# Side-chain swaps in a minibinder against a Micromonosporaceae response regulator

A phenylalanine on one of the target's helices was the landmark of this site, with several binder side chains gathered around it. The target was a response regulator transcription factor from Micromonosporaceae, possibly just one domain of it, and the binder had 64 residues.

Target: MLTALQHEIVRMLARGASDRHIAHRLGLGLRTVQRHVSTIMQLLRVQSRFEAGVAVTRAGLLEELDAGARRSTDPTPDRPGGSGATT

Starting binder: MARLYNYSPRAAIRIFRIAIRFFRSSGNYSDRFNPRSIRRFLAALSARNRRILARRFRLVRRYL

This is the structural model for those sequences.
């Protein structure tokens, strides 16, 4: 459900990056970053950044940040691929 | 809310740490002046996990 850009934004938010830092790192405008965060909140069906962090962390534990798929042994057909594939 | 957040202490710490990072990332003072979501999250935890978070995160005591 999240785009690749939105996953990167979520990753940086989880590391404690500010919106301004994210905008600088990604070459985006600050308002563009804030719109992506609003879209992320809508997709997560939450109404605050705190709730988004709760939801992402619960869901991210499921994904184990893609590394939990353990591709070295088998391809995991249920792996989300970053967007939509989880469900 | 009747949602049961029966997290292990480690999971509760990780969720709260990351959620607070999301909360602080914007510098949005409206979220800081209306911390309803933080209070709701803490109220849903066990008393044990609330105490553990209060020991780990100084700001938790402001929302109990």
């Amino acid at each position: 459900m999240l785009t690749a850009l939105q996953h990167e934004i979520v990753r940086m938010l989880a590391r404690g990056a500010s919106d301004r830092h994210i905008a600088h790192r990604l070459g985006l405008g600050l308002r563009t970053v804030q719109r992506h965060v609003s879209t992320i909140m809508q997709l997560l069906r939450v109404q605050s950044r705190f709730e988004a962090g709760v939801a992402v962390t619960r869901a991210g534990l499921l994904e184990e940040l893609d590394a939990g798929a353990r591709r070295s042994t088998d391809p995991t057909p249920d792996r989300p691929g970053g967007s939509g594939a989880t469900t | 809310m009747a949602r049961l957040y029966n997290y292990s202490p480690r999971a509760a710490i990780r969720i709260f740490r990351i959620a607070i990072r999301f909360f602080r990332s914007s510098g949005n003072y409206s979220d800081r002046f209306n911390p309803r979501s933080i209070r709701r999250f803490l109220a849903a935890l066990s008393a044990r996990n609330r105490r553990i978070l209060a020991r780990r995160f100084r700001l938790v005591r402001r929302y109990l």

All structures and outcomes here are a model's predictions, plausible but never measured. Each trial changed the parent, meaning the best design up to that point, and was compared with it.

## Trial 1: Y5W/F41S

With Y5W/F41S, the design was predicted to bind worse. Binder Trp5 gained contact with target Val54 and Arg58, but Ser41 only grazed target Phe50 and Val54, which Phe41 had covered. Binder Ile20 and Ser37 also left Phe50. Uncovering this hydrophobic patch probably cost more than the tryptophan added.

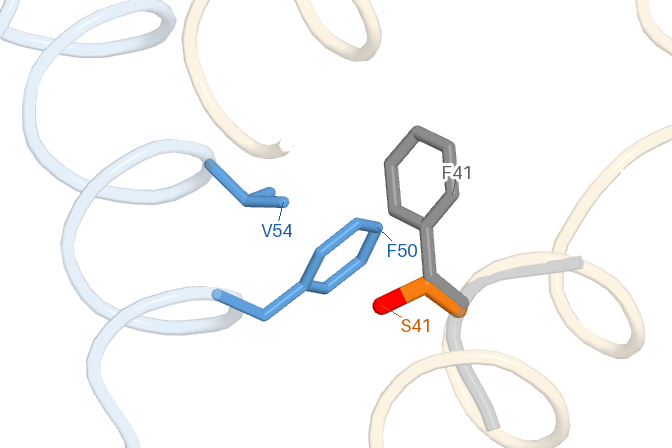
F41S beside target Phe50 and Val54, with the old binder laid onto the new pose, the old side chain gray, the new one orange and target residues blue. In every panel, a dashed line is a polar contact in that particular model; some don't hold up in repeat predictions, and the text doesn't count them.

## Trial 2: F23M/S25A

The modelled interface improved with F23M/S25A, which became the parent. Binder Met23 took over the ring's contact with target Phe50. At the end of the binder's first helix, Ala25 gave up serine's hydrogen bond to target Arg49, settled against Ser18 and kept the backbone hydrogen bond to Asp19. Either swap could have produced the gain.

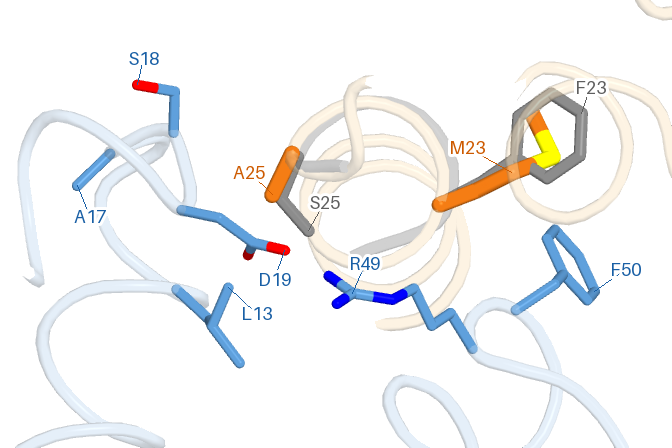
S25A and F23M with target Leu13, Ser18, Asp19, Arg49 and Phe50.

## Trial 3: I18V/F22M

The predicted effect of I18V/F22M was neutral, so the parent stayed. Binder Val18 still reached target Ala14 and Thr57. Met22 occupied part of the pocket that had held Phe22, missing target Val10, Arg49 and Val56, and binder Ala25 lost its contacts. New packing between binder Ile15 and target Arg58 may have compensated.

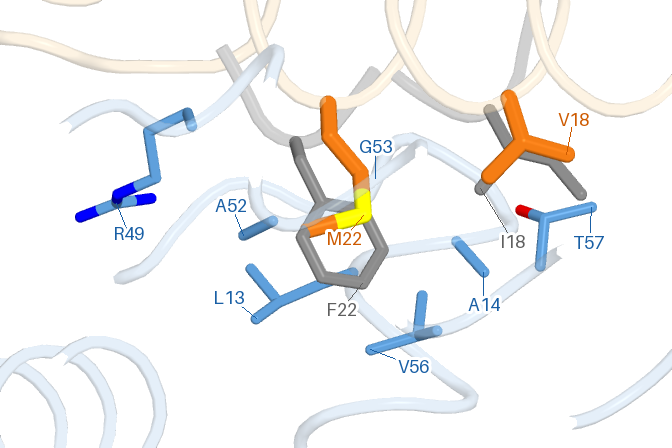
F22M and I18V among target Leu13, Ala14, Gly53 and Thr57.

## Trial 4: F22D/A25Y

F22D/A25Y was far less likely to bind, by the model, which could not place the binder reliably. In the parent, Phe22 filled a largely hydrophobic target pocket and Ala25 lay close to target Ser18. Burying a charge at the first position or crowding the second could explain the result.

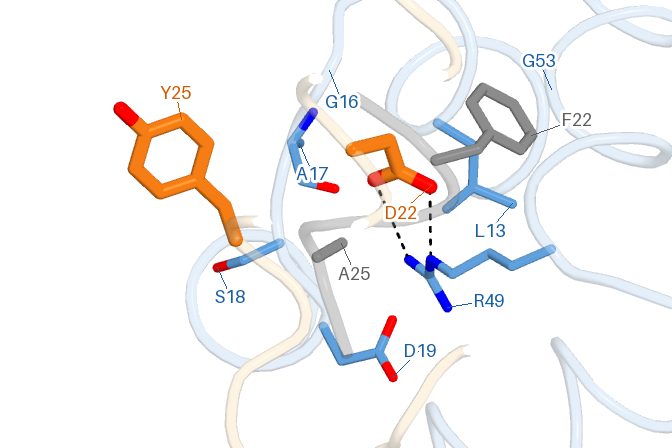
F22D and A25Y near target Leu13, Ser18, Asp19, Arg49 and Gly53.

## Trial 5: Y7F/F33R

Y7F/F33R was predicted to bind better, and both swaps were carried forward. Binder Phe7 still lay against target Arg58, without tyrosine's hydrogen bond to it or its contact with Leu61. Binder position 33, also in a loop, made no lasting target contact before or after. These contacts did not explain the gain.

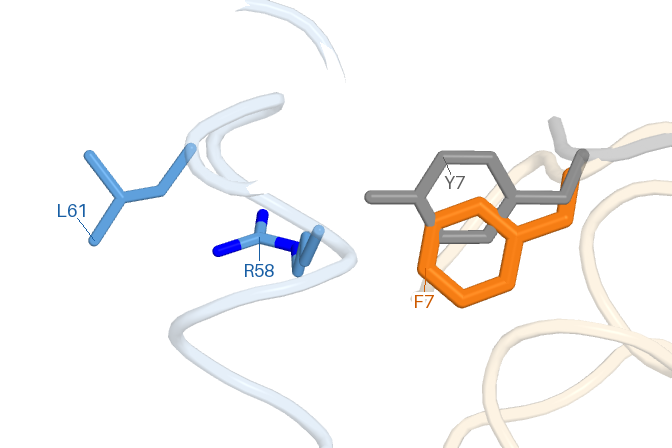
Y7F beside target Arg58 and Leu61.

## Trial 6: S26G/R58P

S26G/R58P left predicted binding about the same and was not kept. In a binder loop, Gly26 lost most of serine's contact with target Arg49, while binder position 58, in the fourth helix, stayed off the interface. At target Phe50, a new backbone hydrogen bond from binder Asn34 may have offset the lost packing of Met23.

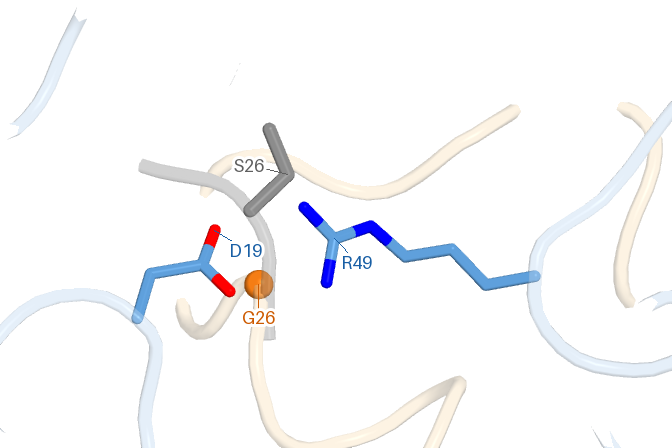
S26G near target Asp19 and Arg49.

## Trial 7: S37H/F41I

The modelled interface deteriorated sharply with S37H/F41I, both in the binder's second helix. His37 hydrogen-bonded to target Glu51 instead of Ser48 and no longer touched Phe50. Binder Ile41 still met target Phe50 and Val54, but binder Ile20 lost Phe50. The altered shapes may have spoiled the fit around that ring.

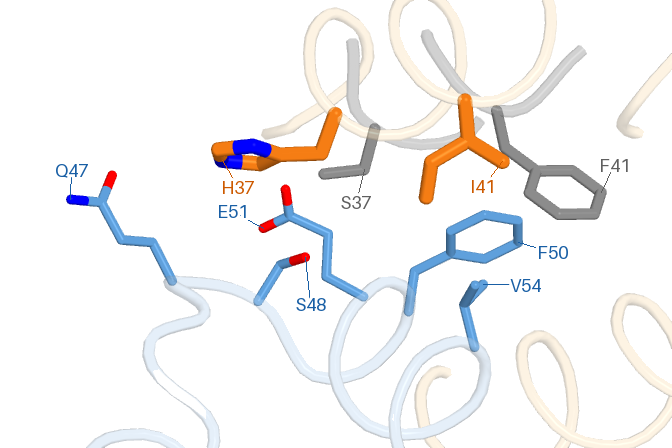
S37H and F41I with target Ser48, Phe50, Glu51 and Val54.

## Trial 8: F16L/R40V

F16L/R40V had a negative predicted effect. Binder Leu16 maintained contact with target Phe50, though binder Ile20 again slipped off it. Val40 could not replace the salt bridge from Arg40 to target Glu51. Looser packing, the missing charge pair or both may have been responsible.

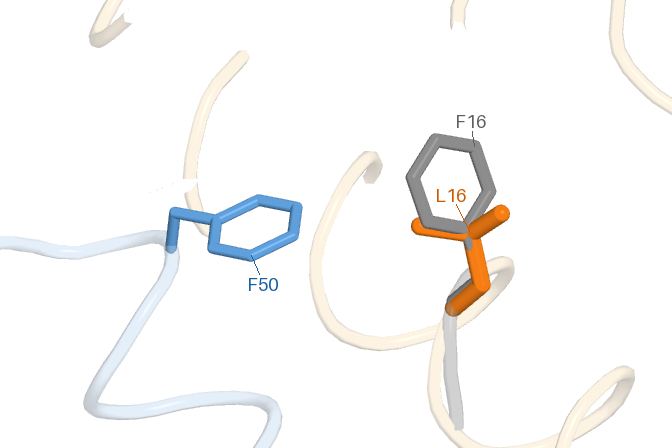
F16L next to target Phe50.

## Trial 9: A19P/I38L

After A19P/I38L, the design was predicted to bind much worse, and no dependable arrangement of the complex emerged. Binder Ala19 had rested on target Phe50 and Gly53, and Ile38 on Phe50. Proline lacks the amide hydrogen a helix needs, making it the likelier cause, although neither swap was tested alone.

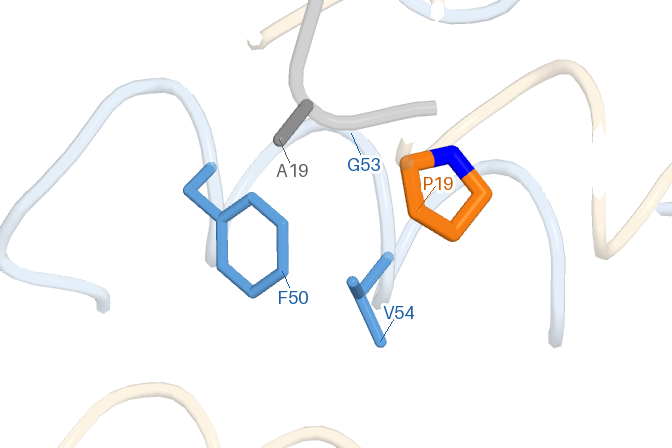
A19P with target Phe50, Gly53 and Val54.

## Trial 10: A19R/F41A

The predicted effect of A19R/F41A was strongly negative. Binder Arg19 added contact with target Val54 and a hydrogen bond to the Phe50 backbone, while Ala41 fell short of Val54. Binder Phe7 and Ser37 lost their target contacts. Arginine may have been too bulky for alanine's place, and losing the Phe41 ring probably compounded the problem.

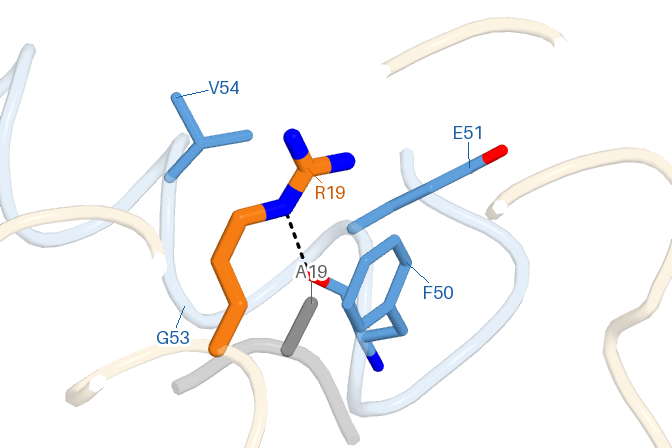
A19R beside target Phe50, Glu51, Gly53 and Val54.

## Trial 11: I18V/A25Q

By the model, I18V/A25Q made binding less likely. Binder Val18 kept target Ala14 but lost Leu62. Gln25 gave up both alanine's packing on target Ser18 and its backbone hydrogen bond to Asp19. The cause was uncertain, since trial 3 had tolerated Val18 and the same losses at position 25.

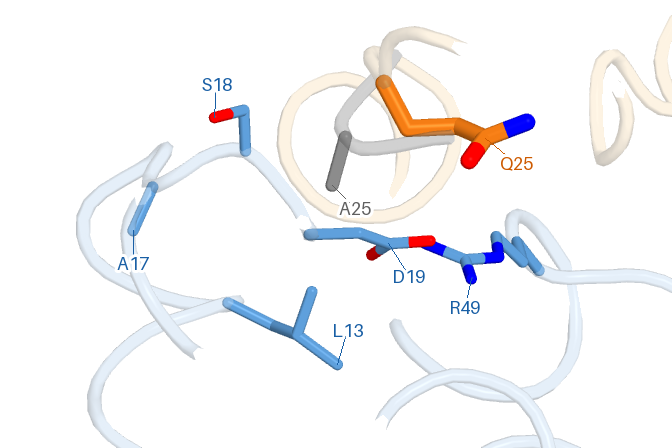
A25Q near target Ser18, Asp19 and Arg49.

## Trial 12: F22Y/R40L

F22Y/R40L was predicted to bind about as well as the parent, which was retained. Binder Tyr22 stayed in the pocket and hydrogen-bonded to the backbone of target Val10, while Leu40 lost the salt bridge to Glu51. The binder shifted, and its Asn34 formed hydrogen bonds to the backbones of target Arg49 and Phe50, perhaps balancing that loss.

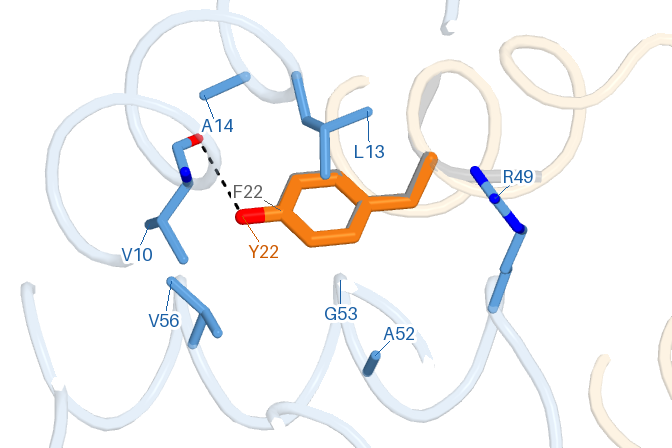
F22Y among target Val10, Leu13, Ala14, Arg49 and Val56, with the old binder laid onto the new pose.

## Trial 13: R14K/I38A

With R14K/I38A, the modelled interface deteriorated. Binder Lys14 stayed against target Thr57 and added a salt bridge to Glu64. Ala38 still touched target Phe50, but a methyl group offers much less hydrophobic surface than isoleucine, which may have outweighed the new charge pair.

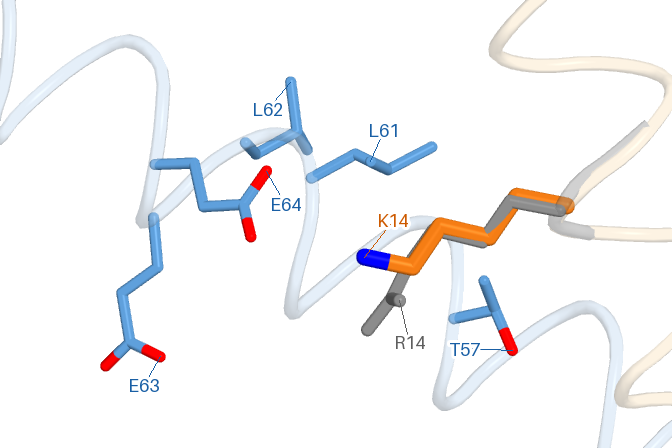
R14K with target Thr57, Leu61 and Glu64.

## Trial 14: A19S/F22M

A19S/F22M was predicted to bind worse. Binder Ser19 kept alanine's contacts and hydrogen-bonded to the backbone of target Val54, while Met22 again missed target Val10 and Arg49. Because Met22 had been tolerated in trial 3, albeit in a different background, suspicion fell on placing a hydroxyl in the tight space at position 19.

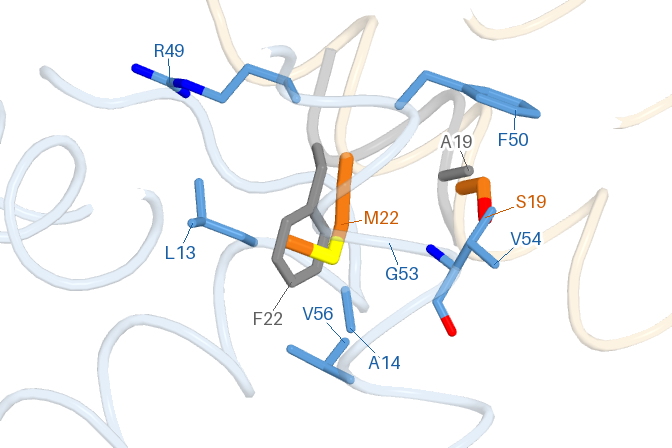
F22M and A19S among target Leu13, Ala14, Phe50, Gly53 and Val54.

## Trial 15: A25S/R33F

For A25S/R33F, which restored two starting residues, the predicted effect was negative. Binder Ser25 regained its hydrogen bond to target Arg49 but left Ser18, and Phe33, like Arg33, had no stable target partner. Binder Asp31 gained a salt bridge to Arg49, while binder Arg21 lost target Arg15. The added polar contacts apparently did not make up for the other changes.

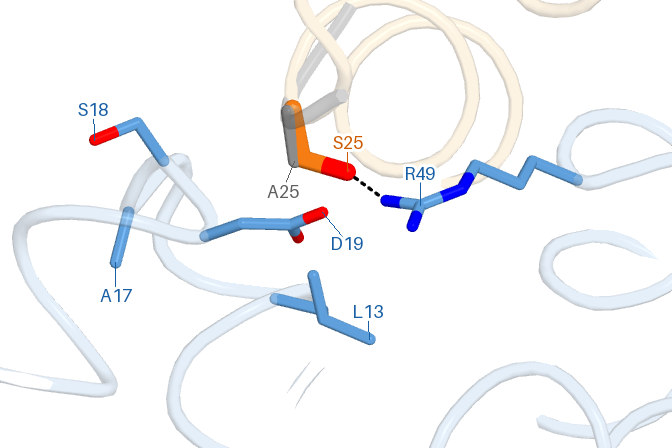
A25S beside target Ser18, Asp19 and Arg49.

## Trial 16: F7Y/M23F

The reversions F7Y/M23F left the design less likely to bind, by the model. Binder Tyr7 hydrogen-bonded to target Arg58 rather than packing against it, and Phe23 touched target Phe50 as methionine had. The binder also moved on the target, so a changed overall fit may have contributed.

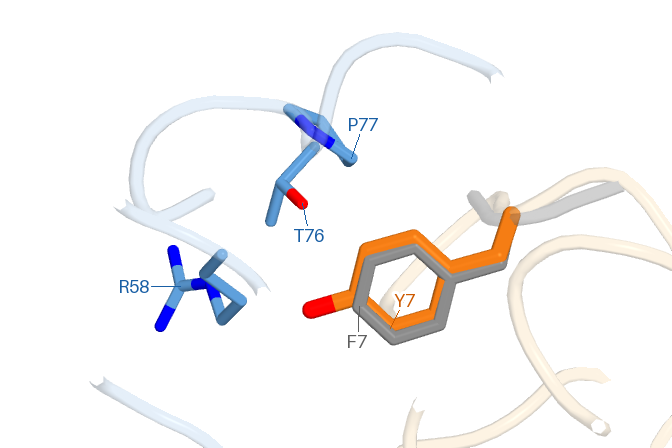
F7Y with target Arg58, Thr76 and Pro77, with the old binder laid onto the new pose.

## What this target wants from a binder

The best design came from trial 5. It carried Y7F/F23M/S25A/F33R, had a confidently modelled interface and was predicted to bind better than the start.

Final binder: MARLYNFSPRAAIRIFRIAIRFMRASGNYSDRRNPRSIRRFLAALSARNRRILARRFRLVRRYL

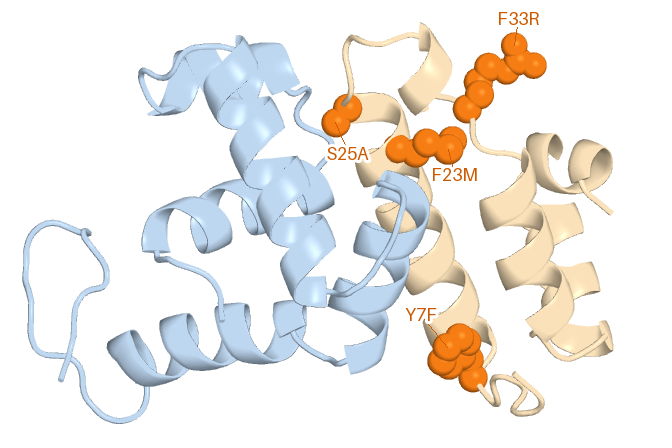
The final complex, with the target pale blue, the binder pale orange and side chains that differ from the start as orange spheres.

Since every trial paired two swaps, preferences at single positions remain inferences. The predictions favored a hydrophobic collar around target Phe50, built from binder Phe16, Ala19, Ile20, Met23, Ile38 and Phe41. Beside it, binder Ser37 hydrogen-bonded to target Ser48, and Arg40 paired with target Glu51, although one design lost that bridge at no net cost.

The pocket between target Leu13, Ala14 and Gly53 suited a large, mostly nonpolar side chain at binder position 22. Phenylalanine served there, and tyrosine and methionine each appeared in a neutral pair. At the edges, the predictions favored Ala25 against target Ser18 and Asp19, and Phe7 against target Arg58.

They disfavored pairs that replaced binder Ala19, Ile38 or Phe41, put a charge at position 22, or enlarged position 25 or 37. Extra hydrogen bonds and salt bridges often appeared in designs predicted to bind worse, so preserving close hydrophobic packing looked like the better priority.